# A nanobody on the strands of an archaeal synthase

The surface this nanobody covers is made mostly of β-strands, with acidic and basic side chains lying among small hydrophobic ones. It belongs to a probable cyclic pyranopterin monophosphate synthase from Archaea.

Target sequence: MVDISGKGVSLREAVAEGFIRLRPSTVELIRDGKVEKGDVITVAKTAGILAAKRTPDLLPLCHPIPLEKVDVDVSLETNGIRVTSRVMAHYKTGVEMEALTAASVALLTVWDMVKKYEKNDQGQYPETSIENIRVVSKIKI

Starting nanobody: EVQLVESGGGVVQPGGSLRLSCVASRIDISGDVMAWYRQTPGNQRDWLATINSGGGTEYADSVKGRFTVSRDNAKNTVYLQMNSLRPEDTALYYCRDIFKNYWGQGTLVTVSS

Backbone model:
Amino acid sequence: MVDISGKGVSLREAVAEGFIRLRPSTVELIRDGKVEKGDVITVAKTAGILAAKRTPDLLPLCHPIPLEKVDVDVSLETNGIRVTSRVMAHYKTGVEMEALTAASVALLTVWDMVKKYEKNDQGQYPETSIENIRVVSKIKI
Amino acid sequence: EVQLVESGGGVVQPGGSLRLSCVASRIDISGDVMAWYRQTPGNQRDWLATINSGGGTEYADSVKGRFTVSRDNAKNTVYLQMNSLRPEDTALYYCRDIFKNYWGQGTLVTVSS
């Protein structure tokens, strides 16, 4: 855990992104609202927001940051779902881990909600993959 | 209807330059996080560059030093200056308003000898 006791407070923003590769038929079930476990978009957004707030509980060396804004967007593409997260706070350290955690947990939530449609006859996930989780913007003002 | 319209694509030789524009209509993109992506057939759209409301920028390693993203809020426009173009830069180029989740239709860039 890095010592931040001597650092000043500034406006911090981070945007993270990731993608889950899914069968096109699974994406259509999500689009049509036909997933048995419920509304994938709403549940994934909610899970990502909650995860951002829980980041220091999951990542033990992260400082607890009072977050001021968490946005999670869940976007359907032909071959999967793109998740984008934005986190803002005034604090002594950046919020990129909160944004990454939000995107990651939203993607895991999508997987959990649609996993029955992604399995083959052997119970495996031959085509499902979470890919390209990254920070796409980080600001300190 | 809200539109993002990319332009400035075309055919260029390796080592050449192009400037892409993304003009927004019926949506104010000033203050928004805007990004450029590109796509080749059969692949997902790949992130290239982001510009935030304060003018800060981030770049994918594959384009850093060659591409520059900028904005002109008075014209409701985002630009991508592409220098030292290579054949692997051949793609459809999209702009995106990340949090409003609008995409343009794309503009084609072809880099060939």

Residues are numbered sequentially along each chain, without an antibody numbering scheme. All structures and outcomes here are computed: a model's score for the interface judges each variant, and nothing is measured.

The nanobody uses its framework as well as its loops. Its Tyr37 hydrogen bonds to the target's Glu17, Gln44 lies against Phe19, Arg45 forms a salt bridge with Glu77, and Trp47 rests on Arg134 and Val136. Each variant is compared with the baseline, the best design up to that point.

## CDR2 and CDR3 along the strands

The binder's Asn52, in CDR2, rests against the target's Ile139. What happens on changing asparagine 52 to histidine?

Result: Predicted affinity is much lower, and the model finds no reliable pose. The imidazole ring may be too bulky for this spot.

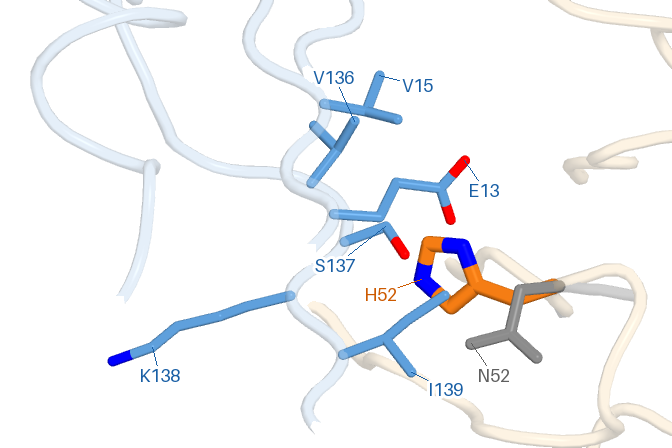
Asparagine 52 to histidine, laid onto the baseline's pose near Ser137 and Ile139, with the old side chain gray, the new one orange and target residues blue. These views use one predicted model apiece and draw its polar contacts as dashes; the text counts only contacts that most of the models share.

The binder's Glu58, in CDR2, lies on the target's Val136, while Asn101, in CDR3, touches Asp73 and hydrogen bonds to Ser75. How does changing glutamate 58 to alanine and asparagine 101 to serine fare?

Result: The variant scores below the baseline, and its placement is uncertain. Shorter side chains may not reach their partners, but either edit could be responsible.

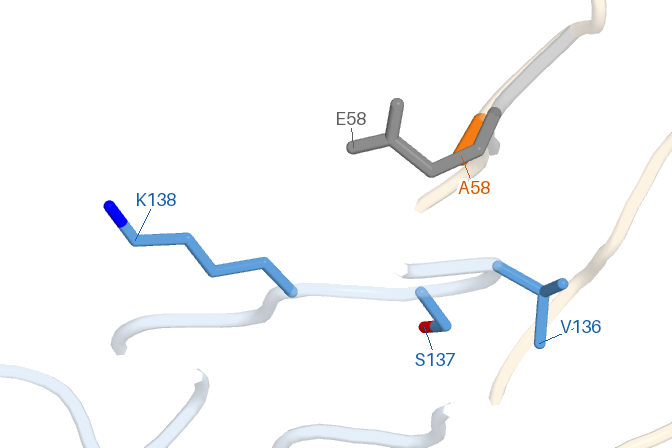
Glutamate 58 to alanine, beside the target's Val136, Ser137 and Lys138.

The binder's Ile98, in CDR3, sits against the target's Thr84. What if isoleucine 98 to tyrosine is combined with glutamate 58 to tyrosine, over Val136?

Result: The pair is predicted to be strongly deleterious. With no dependable pose, crowding by one ring or both is only a guess.

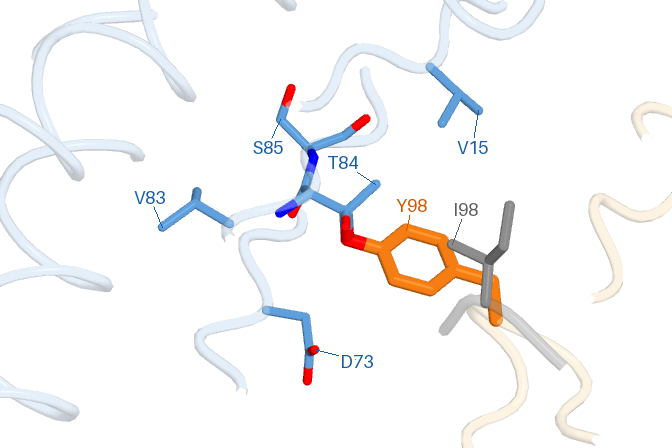
Isoleucine 98 to tyrosine, near the target's Val15, Asp73 and Thr84.

In CDR3, the binder's Phe99 spreads across the target's Val15, Asp71, Thr84, Ser85 and Arg86. What is the effect of phenylalanine 99 to asparagine?

Result: This variant is far inferior by the score and cannot be placed with confidence. A small polar amide probably covers too little of the patch.

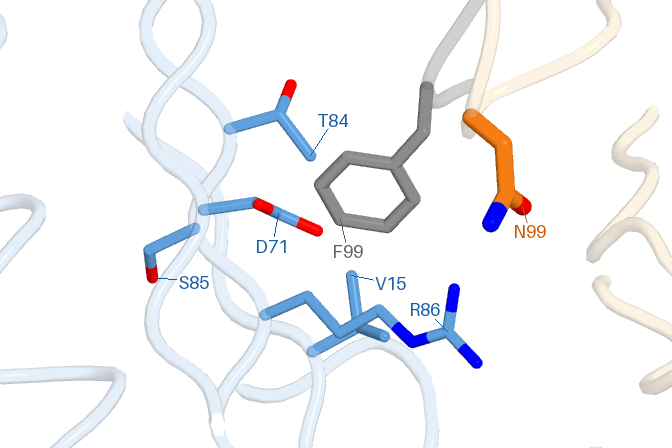
Phenylalanine 99 to asparagine, laid onto the baseline's pose by Val15, Thr84 and Arg86.

What about phenylalanine 99 to leucine on that same patch, together with glutamate 58 to leucine at the target's Val136?

Result: Predicted affinity is higher, and both edits enter the baseline. Leu58 still lies on Val136, and Leu99 keeps only Val15 and Arg86. In the framework, Gln44 gains a hydrogen bond to the target's Arg82, and Trp47 gains a backbone hydrogen bond with Arg134. The nanobody may be seated slightly differently, though neither edit can be credited alone.

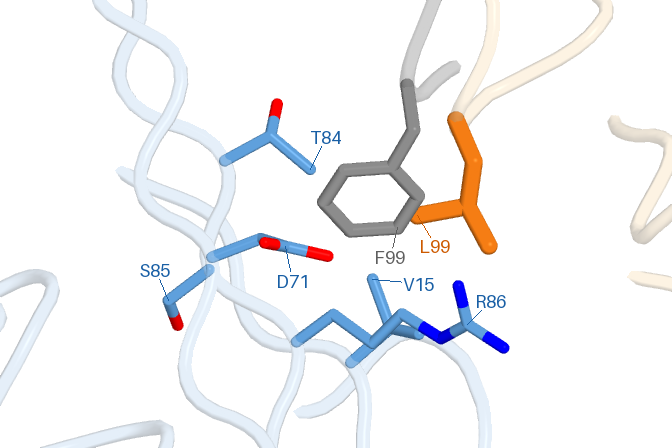
Phenylalanine 99 to leucine, among the target's Val15, Asp71, Thr84 and Arg86.

## The loops facing Glu13 and Ile139

The binder's Asn52 still touches the target's Ile139. How does asparagine 52 to tyrosine compare?

Result: It scores far below the baseline, without a trustworthy pose. Like histidine, tyrosine adds a ring, which suggests that space here is limited.

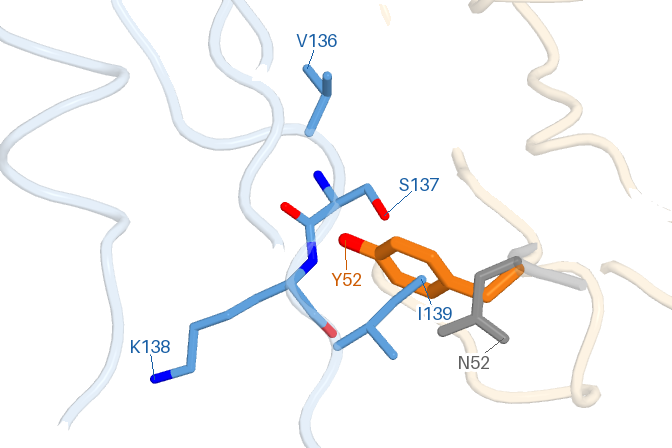
Asparagine 52 to tyrosine, laid onto the baseline's pose near Ser137, Lys138 and Ile139.

In CDR1, the binder's Val33 only grazes the target's Glu13 and Ser137. What does valine 33 to serine do?

Result: Predicted affinity is much lower. Ser33 forms a hydrogen bond to Ser137, but the backbone bond between the binder's Trp47 and the target's Arg134 disappears. Valine may help shape the binding face, and a new hydrogen bond need not improve the interface as a whole.

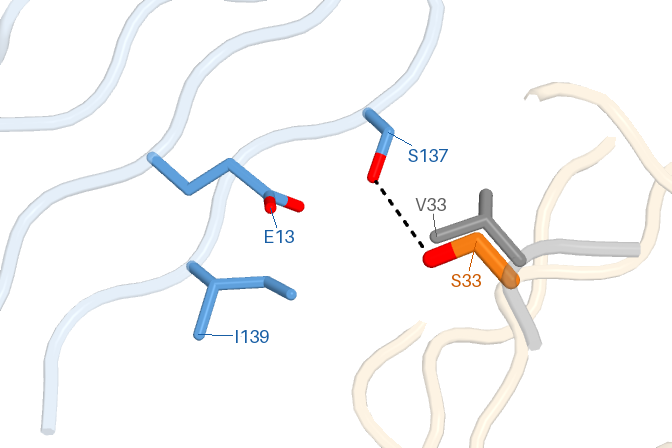
Valine 33 to serine, with the target's Glu13, Ser137 and Ile139.

The binder's Leu99 rests on the target's Val15 and Arg86. What follows from changing leucine 99 to tyrosine?

Result: The edit is predicted to be beneficial, and Tyr99 joins Leu58 in the baseline. The tyrosine lies against Arg86 and Glu13 and hydrogen bonds to the latter, while the binder's Ile98 takes over the contact with Val15. A ring tipped with a hydroxyl probably suits this site because it offers both a flat surface for the arginine and a donor for the carboxylate.

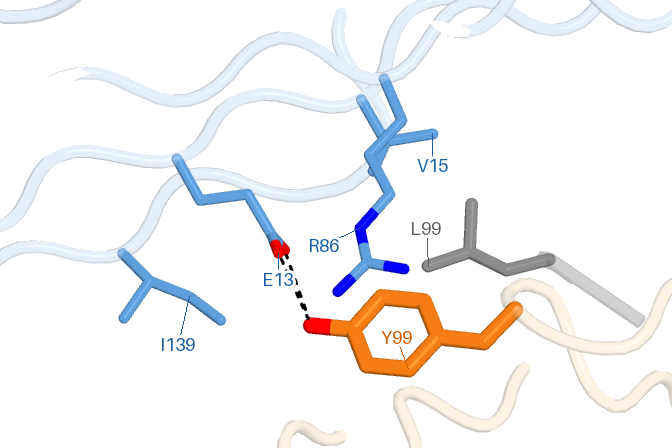
Leucine 99 to tyrosine, near the target's Glu13, Val15 and Arg86.

## The charged patch at Glu17 and the contacts around Val136

The binder's Arg96, in CDR3, forms a salt bridge with the target's Glu17 and a hydrogen bond with Thr84, while sitting near the like-charged Arg82. What happens with arginine 96 to aspartate?

Result: The variant is far inferior by the score, and no reliable pose emerges. Aspartate could in principle pair with Arg82, but it is short and would probably repel Glu17.

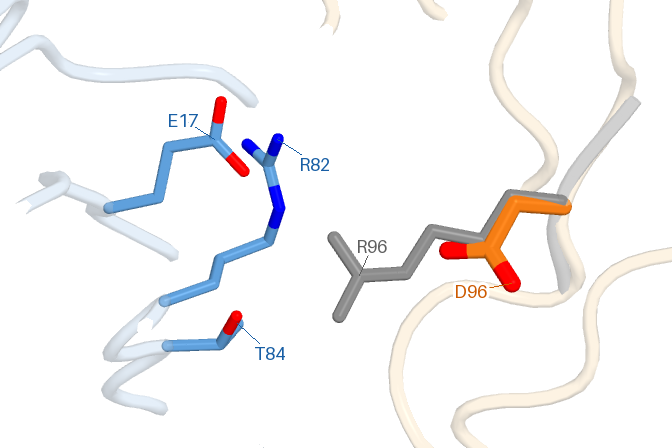
Arginine 96 to aspartate, laid onto the baseline's pose by Glu17, Arg82 and Thr84.

The binder's Leu58 lies on the target's Val136. How does leucine 58 to asparagine fare?

Result: The edit is predicted to be roughly neutral, so the baseline keeps leucine. Asn58 merely brushes Val135 and Val136, suggesting that close hydrophobic contact from this position contributes little.

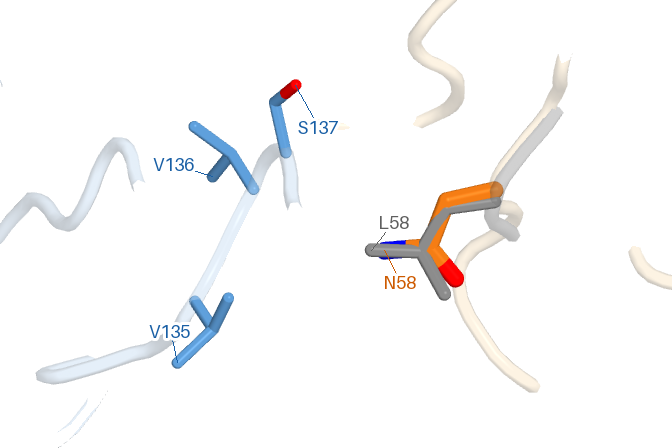
Leucine 58 to asparagine, beside the target's Val135, Val136 and Ser137.

The binder's Val33 now lightly touches the target's Glu13, Ser137 and Ile139, and Asn52 also meets Ile139. What if valine 33 to isoleucine accompanies asparagine 52 to tyrosine?

Result: Predicted affinity is much lower, and the pose is unresolved. Tyr52 scores poorly on its own in an earlier baseline, so this pair reveals little about Ile33.

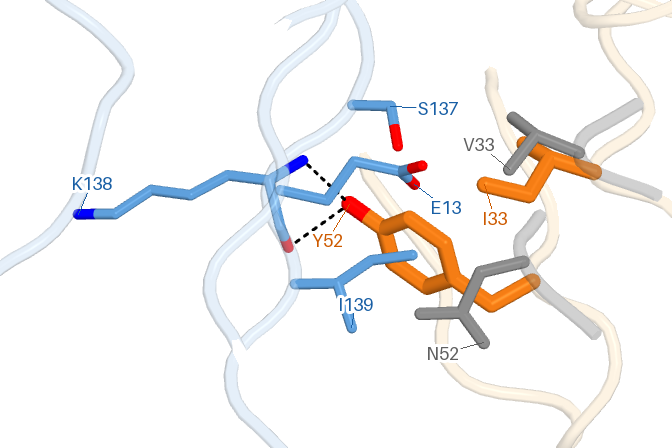
Asparagine 52 to tyrosine and valine 33 to isoleucine, near Glu13, Ser137 and Ile139.

The binder's Leu58 covers the target's Val136, and Tyr99 engages Glu13 and Arg86. What comes of leucine 58 to isoleucine with tyrosine 99 to phenylalanine?

Result: The pair scores far below the baseline. Ile58 only skims Val135 and Val136, while Phe99 lies on Val15, Ser85 and Arg86 with no bond to Glu13. The binder also loses the hydrogen bond from Gln44 to Arg82 and the contact of Ile98 with Val15. Since asparagine is tolerated at 58, the missing hydroxyl is the likelier cause, but the edits are not separated.

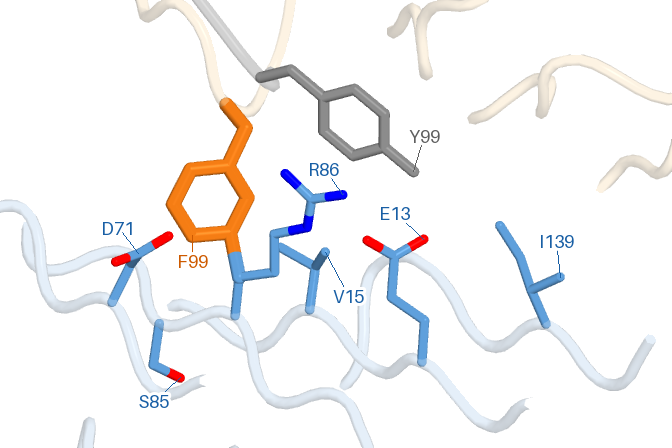
Tyrosine 99 to phenylalanine, among the target's Glu13, Val15, Ser85 and Arg86.

In CDR2, the binder's Thr50 rests on the target's Val136 and hydrogen bonds to its backbone. What is the effect of threonine 50 to asparagine?

Result: It is predicted to be strongly deleterious, and the model cannot settle on a pose. Asparagine can hydrogen bond too, but its different reach and lack of a methyl group may spoil the fit.

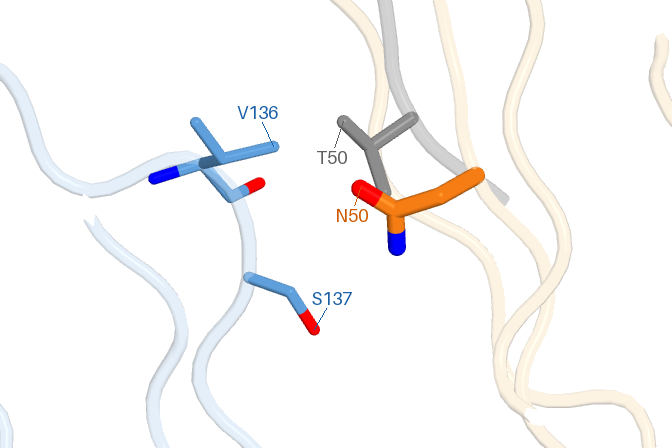
Threonine 50 to asparagine, next to the target's Val136 and Ser137.

The binder's Val33 remains in light contact with the target's Glu13, Ser137 and Ile139. What does valine 33 to isoleucine do alone?

Result: Predicted affinity is much lower. Ile33 rests against Ser137, which does not by itself explain the drop. With serine also scoring poorly, the position seems to need valine's particular size and shape.

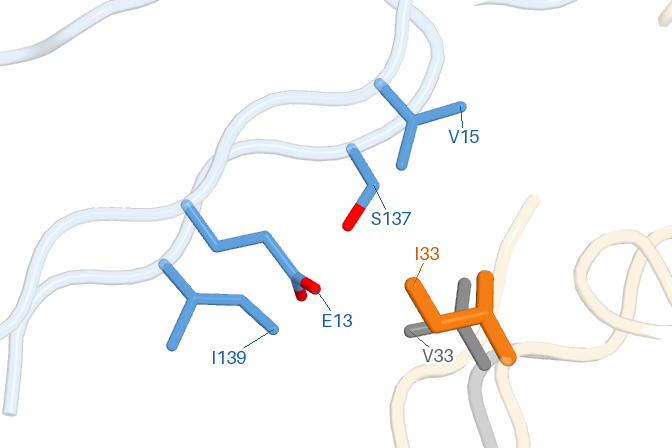
Valine 33 to isoleucine, with the target's Glu13, Val15, Ser137 and Ile139.

The binder's Val33 borders the target's Glu13, and Arg96 bonds to Glu17 and Thr84. How does valine 33 to aspartate fare with arginine 96 to lysine?

Result: The combination is far inferior by the score and has no convincing pose. Aspartate may repel Glu13, and lysine keeps the charge without arginine's hydrogen-bonding geometry. Either or both could matter.

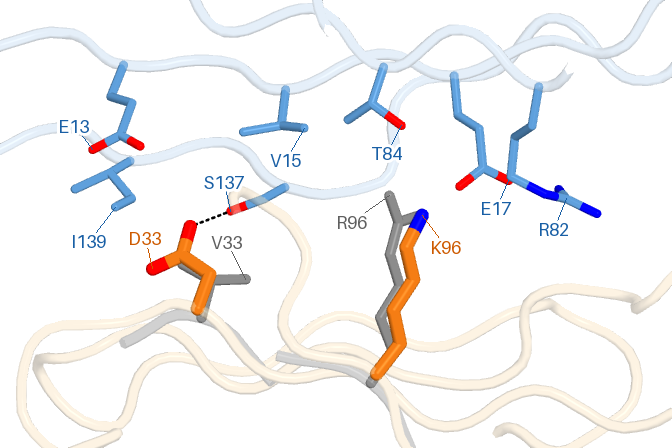
Arginine 96 to lysine and valine 33 to aspartate, near Glu13, Glu17, Thr84 and Ser137.

## What the target wants from a binder

The best design carries two net edits, glutamate 58 to leucine and phenylalanine 99 to tyrosine. It scores far above the starting nanobody, and its predicted interface is moderately confident.

Final nanobody: EVQLVESGGGVVQPGGSLRLSCVASRIDISGDVMAWYRQTPGNQRDWLATINSGGGTLYADSVKGRFTVSRDNAKNTVYLQMNSLRPEDTALYYCRDIYKNYWGQGTLVTVSS

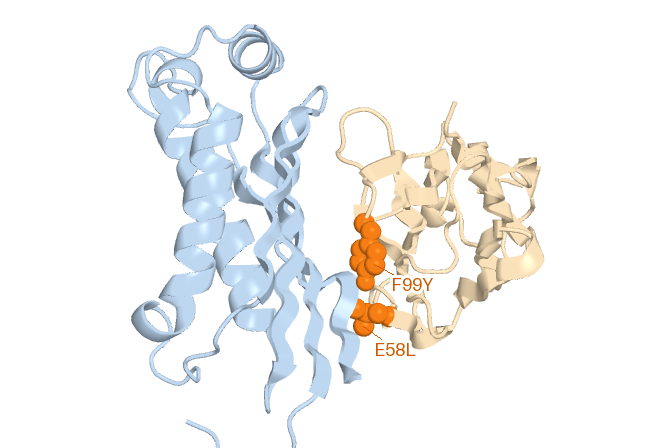
The final complex, with the target pale blue, the binder pale orange and the side chains that differ from the start as orange spheres.

The predictions favor tyrosine at binder position 99, lying on the target's Arg86 and hydrogen bonding to Glu13. They favor keeping Arg96 opposite Glu17 and Thr84, Thr50 against Val136, the compact Asn52 by Ile139, and valine at 33 despite its light contacts. Position 58 is more forgiving, with leucine and asparagine scoring alike.

The binder's Ile98 on Val15 and Asn101 at Asp73 and Ser75 are edited only in pairs, so their needs are less certain. Framework residues Tyr37, Gln44, Arg45 and Trp47 supply much of the remaining interface but are never varied.

The predictions argue against rings at 52, a negative charge at 96, asparagine at 50 or 99, and either serine or isoleucine at 33.